The target is UPF0102 protein PTH_1707 from Pelotomaculum thermopropionicum.

Target sequence: MADARKLLGRMGEEAAARYLEKKGCRILSRNHCCRLGELDLVVSDGDVLVFVEVRARTGEEYGLAQESITGRKKSRLRLLAWQYLKEKGKTGSMCRFDVIAVLFDREGRVKRLEHFENAF

Starting antibody Fv: VH: QVQLVQSGAEVKKPGSSVKVSCKASGGSSDYIDISWVRQAPGQGLEYLGWINTFNGDKKYNEKFKGRVTITADKSTSTAYMELSSLRSEDTAVYYCARDDESYYNWTEFAYWGQGTMVTVSS VL: DVVMTQSPLSLPVTLGQPASISCRSSQSLLTSYLKTYLYWFQQRPGQSPRRLIYKVSNLDSGVPDRFSGSGSGTDFTLKISRVEAEDVGVYYCMQGTRHPYTFGQGTKLEIK

All structures and binding effects here come from a computer model's assessment of the interface, and none is measured.

## Variant 1: CDR-H3

The first swap is E to T at position H:101 (H: and L: mark the heavy and light chains, each numbered sequentially; target residues have no prefix). It gives a large predicted gain.

H:E101 lies against R109 and shares a backbone hydrogen bond with V110. Threonine keeps that bond, adds another to the V110 backbone and rests on V110 instead of R109. Nearby, H:D100 gains a salt bridge to R109, while H:Y31 reaches V110 and H:W106 reaches R18. A short hydroxyl-bearing side chain probably fits this target loop more snugly. This variant becomes the parent sequence.

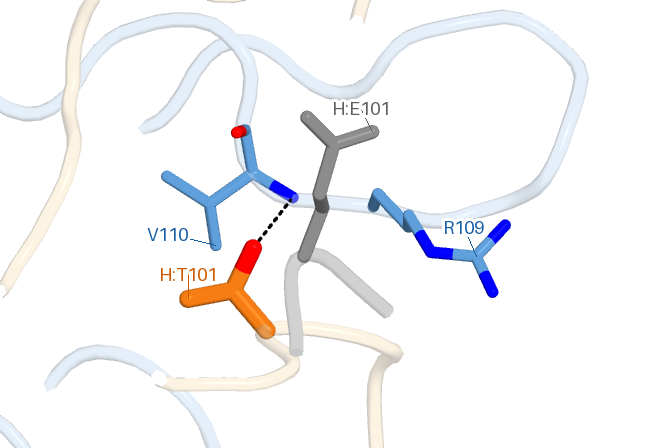
E to T at position H:101 beside R109 and V110, with the old side chain gray, the new one orange and target residues blue. These views use one predicted model apiece and draw its polar contacts as dashes; some don't hold up in repeat predictions, and the text doesn't count them.

## Variant 2: CDR-H2, H3 and L1

Three swaps come together: F to Y at position H:54, Y to G at position H:104 and K to R at position L:35. The result is a predicted gain.

H:Y104 only grazes L7, R10 and E14, whereas glycine makes a backbone hydrogen bond with G108. H:Y54 still leans on R112, and L:R35 keeps the salt bridge to E14, though close to the positive R30. H:T101 loses one bond to V110. Shedding a bulky ring may let CDR-H3 settle, but no swap is isolated. All three enter the parent sequence.

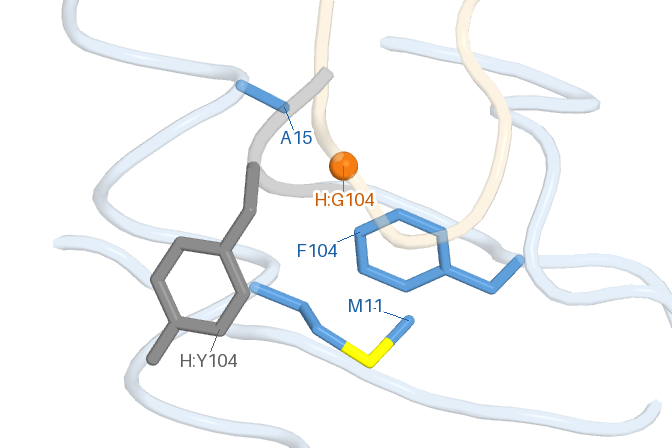
Y to G at position H:104 near M11, A15 and F104, with the old binder laid onto the new pose.

## Variant 3: CDR-H3

Pairing D to Y at position H:99 with E to Y at position H:108 brings a large predicted loss.

In the parent sequence, H:D99 forms a salt bridge with K22, and H:E108 with both R18 and K22. The variant cannot be placed reliably, so its contacts are unknown. Bulky neutral rings probably deprive this positive helix face of its charge partners and may crowd it. Both acids stay.

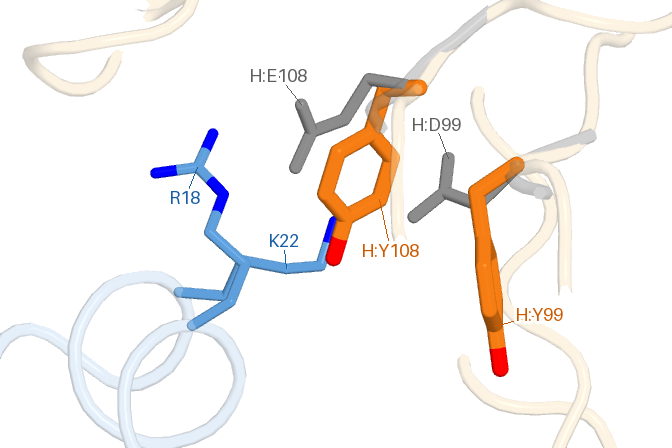
Tyrosine swaps at H:99 and H:108 near R18 and K22, with the variant laid onto the parent's pose.

## Variant 4: CDR-L1

T to A at position L:31 and Y to S at position L:33 together yield a predicted gain.

L:Y33 lies across A17, I27 and R30 and hydrogen-bonds to R30. Serine keeps the I27 contact and bonds to E21 through both backbone and side chain. Its neighbour L:S32 also gains a bond to E21, and H:G104 gains a backbone bond with A15. Position L:31 merely brushes E21 either way. The polar network around E21 is a plausible cause, although the swaps are not separated. Both join the parent sequence.

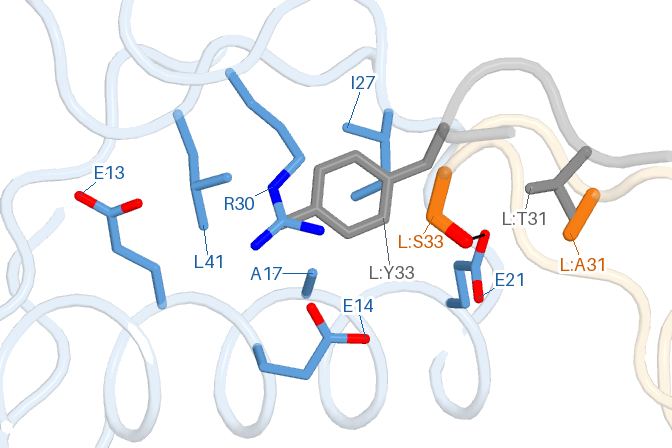
Y to S at position L:33 and T to A at position L:31, with E13, E14, A17, E21, I27, R30 and L41.

## Variant 5: CDR-L3

With G to E at position L:96, a loss is predicted.

The glutamate keeps glycine's backbone bond to R18 and adds salt bridges to R18 and K22. However, H:E108 loses its bridge to R18, and H:G104 its bond with A15. The new acid seems to compete for charges that already have partners. Glycine is retained.

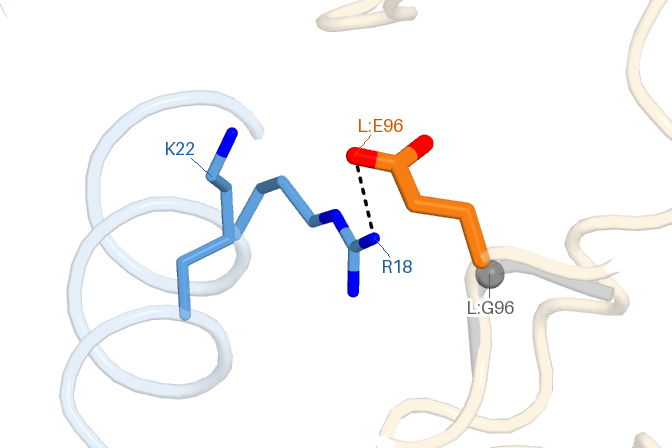
G to E at position L:96 beside R18 and K22.

## Variant 6: CDR-H3 and L1

This variant combines T to V at position H:101 with A to T at position L:31, for a predicted loss.

Valine has threonine's shape without its hydroxyl. It still touches V110, but a backbone-to-backbone bond replaces the side-chain one. L:T31 remains peripheral. Elsewhere, H:D30 and H:Y31 gain backbone bonds with K111, while the bonds from H:Y54 to R112 and L:S32 to E21 disappear. The missing hydroxyl is a reasonable but unproven suspect. Neither swap is kept.

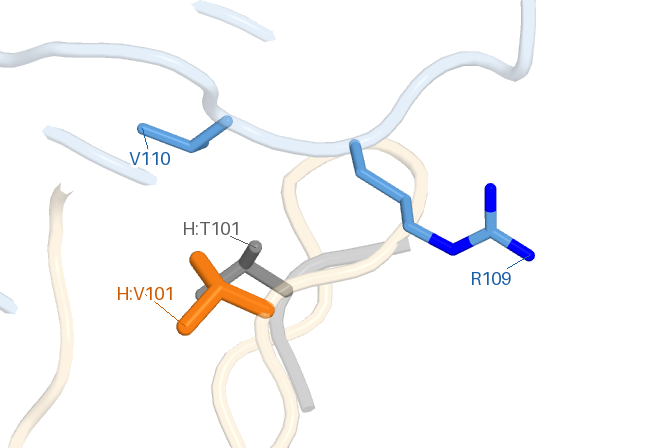
T to V at position H:101 beside R109 and V110.

## Variant 7: CDR-H1 and L1

Y to W at position H:31 plus A to R at position L:31 leaves predicted binding about level.

Tryptophan adds K111 to tyrosine's contacts with V110, R112 and L113, and H:D30 gains a salt bridge to R112. Meanwhile, L:R31 approaches the like-charged R26, and L:S32 loses its bond to E21. These effects could cancel, or each could be small. The parent sequence stands.

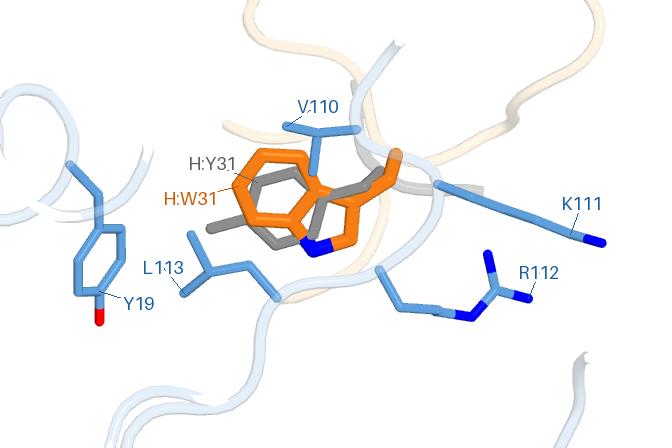
Y to W at position H:31 among Y19, V110, K111, R112 and L113.

## Variant 8: CDR-H1 and H3

The swaps are D to Y at position H:30 and S to N at position H:102. Essentially no change is predicted.

Where H:D30 hardly reaches K111, tyrosine rests on it and hydrogen-bonds to D105. H:N102, like serine, only skims the loop around G108. The added contacts may be offset by the loss of bonds from H:Y54 to R112 and H:G104 to A15. Neither swap carries forward.

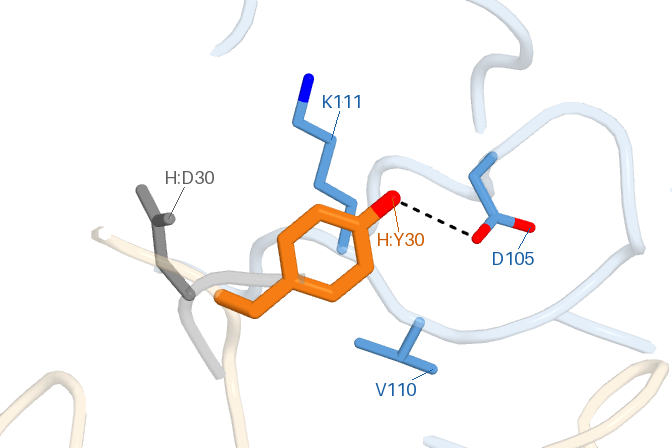
D to Y at position H:30 near D105, V110 and K111.

## Variant 9: CDR-H3 and L1

Y to L at position H:103, W to Y at position H:106 and R to L at position L:35 add up to a predicted loss.

H:W106 spans A15, R18, Y19 and K22, but the smaller tyrosine covers only R18. L:L35 cannot form the salt bridge to E14. H:L103 keeps the M11 contact and the backbone bond with G108. Reduced helix coverage and the lost charge pair could both contribute, and the variant is set aside.

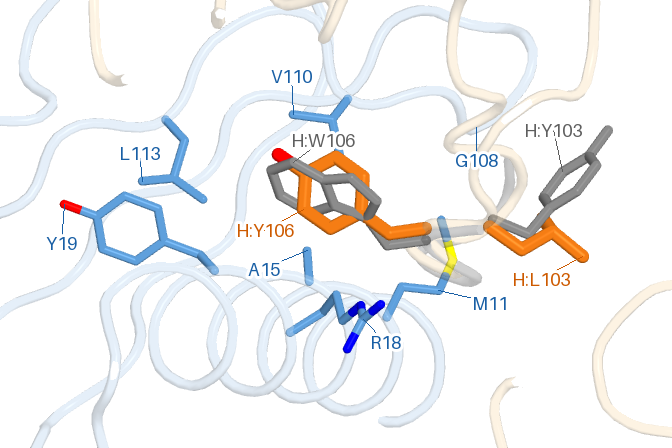
W to Y at position H:106 and Y to L at position H:103, with M11, A15, R18, Y19, G108, V110 and L113.

## Variant 10: CDR-H1

On its own, Y to W at position H:31 is predicted to be neutral.

The larger ring again adds K111 to V110, R112 and L113, so tyrosine apparently covers enough already. This also suggests that L:R31 was not masking a real benefit in variant 7. H:Y31 stays.

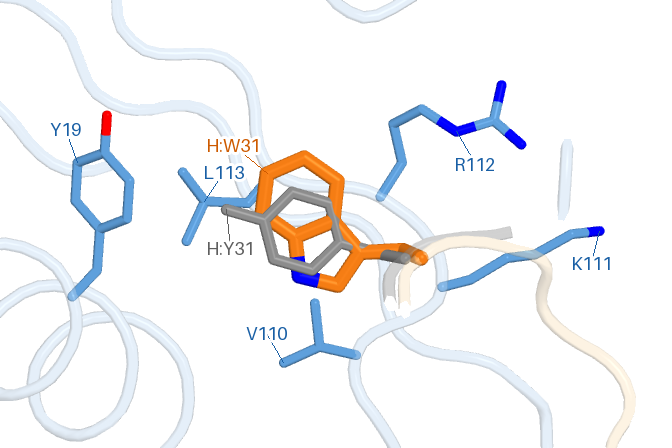
The single swap of Y to W at position H:31, with Y19, V110, K111, R112 and L113.

## Variant 11: CDR-H3 and L1

Here S to G at position H:102 accompanies S to T at position L:33 and R to H at position L:35. Predicted binding holds roughly steady.

Position H:102 remains marginal. L:T33 keeps a backbone bond to E21, adds one to R30 and sits against A17 and E21. L:H35 trades the E14 salt bridge for a hydrogen bond and removes the like-charge pairing with R30. Preserving polar partners for both target acids may explain the tolerance. The parent sequence is unchanged.

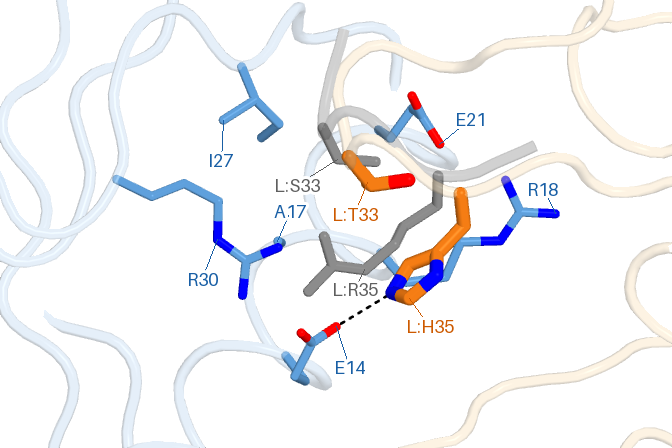
S to T at position L:33 and R to H at position L:35, with E14, A17, R18, E21, I27 and R30.

## Variant 12: CDR-H1 and H2

For Y to I at position H:31 with W to R at position H:50, the predicted loss is large.

In the parent sequence, H:Y31 covers V110, R112 and L113, and H:W50 lies against K22. No trustworthy pose emerges for the variant. Arginine may repel K22, and isoleucine may cover less than a ring, but their shares cannot be separated. Both aromatics remain.

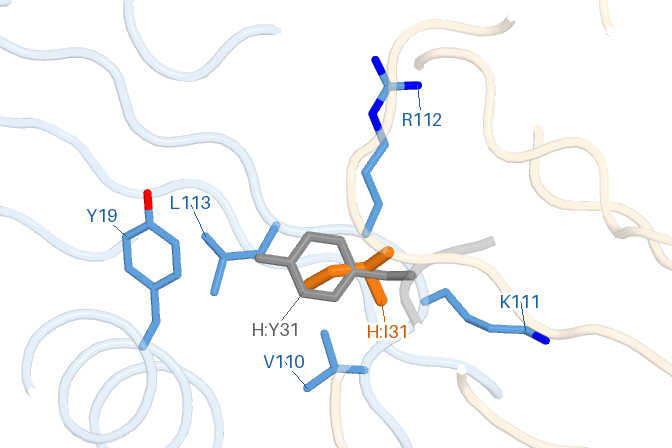
Y to I at position H:31 near Y19, V110, K111, R112 and L113.

## Variant 13: CDR-H3

T to E at position H:101 comes with G to F at position H:104, and a large predicted loss follows.

Glutamate touches R109 and V110 and bonds backbone to backbone with V110, but lacks threonine's hydroxyl. H:F104 meets L7 and E14 and gives up the backbone bond with A15. Like variants 1 and 2, this suggests that compact residues suit these positions. Both swaps are dropped.

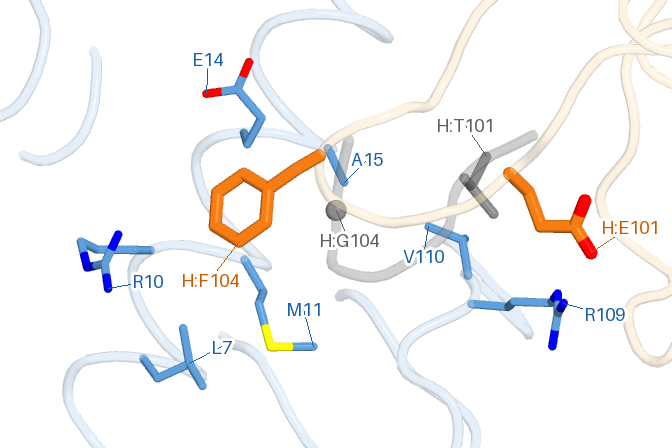
T to E at position H:101 and G to F at position H:104, with L7, R10, M11, E14, A15, R109 and V110.

## Variant 14: CDR-H3

Taken alone, Y to L at position H:103 makes no appreciable difference to predicted binding.

Leucine no longer nestles against E107 and G108, yet retains M11 and the G108 backbone bond. The ring therefore looks dispensable, which points to H:106, L:35 or the combination of swaps for the loss in variant 9. The parent sequence keeps H:Y103.

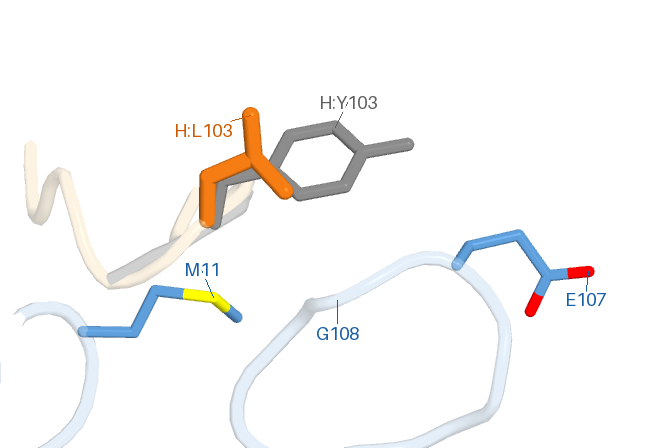
Y to L at position H:103 beside M11, E107 and G108.

## Variant 15: CDR-H3 and L1

G to F at position H:104, E to D at position H:108 and S to Y at position L:33 produce a large predicted loss.

H:F104 again forfeits the A15 bond, this time lying on L7, R10 and M11. L:Y33 exchanges the E21 bonds for contact with R30. H:D108 keeps both salt bridges, to R18 and K22, so the two rings are the likelier causes, though neither is isolated. None of these swaps is adopted.

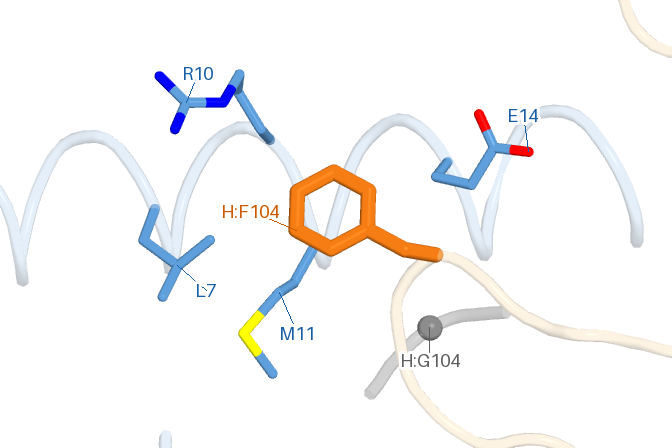
G to F at position H:104 near L7, R10, M11 and E14, with the old binder laid onto the new pose.

## What the target wants

The best design is variant 4, which includes the swaps of variants 1 and 2 and shows a large predicted gain over the start.

Its sequence: VH: QVQLVQSGAEVKKPGSSVKVSCKASGGSSDYIDISWVRQAPGQGLEYLGWINTYNGDKKYNEKFKGRVTITADKSTSTAYMELSSLRSEDTAVYYCARDDTSYGNWTEFAYWGQGTMVTVSS VL: DVVMTQSPLSLPVTLGQPASISCRSSQSLLASSLRTYLYWFQQRPGQSPRRLIYKVSNLDSGVPDRFSGSGSGTDFTLKISRVEAEDVGVYYCMQGTRHPYTFGQGTKLEIK

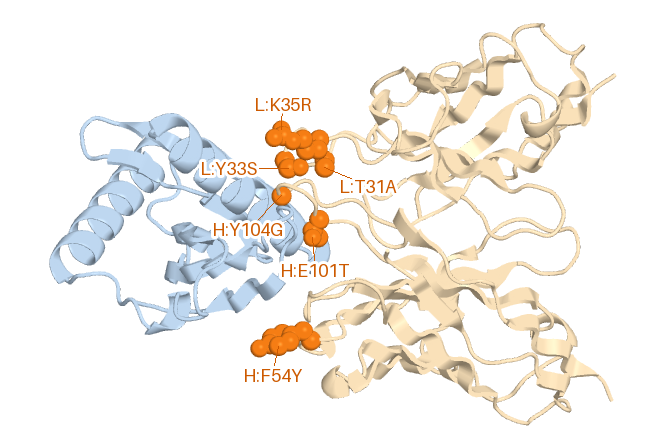
The final complex, with the target pale blue, the binder pale orange and side chains that differ from the start as orange spheres.

Along the target's helix, the predictions favor acids at H:99 and H:108 to pair with K22 and R18, with H:W50 and H:W106 supplying broad rings. H:D33 and H:D57 also pair with K22 and K23, though neither is varied. Around V110, the preference is for threonine at H:101 and an aromatic at H:31, while tyrosine or leucine at H:103 serves against M11. Glycine is favored at H:104, as are a small hydroxyl residue at L:33 facing E21 and a polar partner for E14 at L:35.

The predictions argue against rings at H:104 or L:33, tyrosines replacing the central acids, arginine beside K22 and an extra acid at L:96. Apart from the last, these warnings rest on combined swaps. Added contacts alone are a poor guide, especially when they displace existing ones.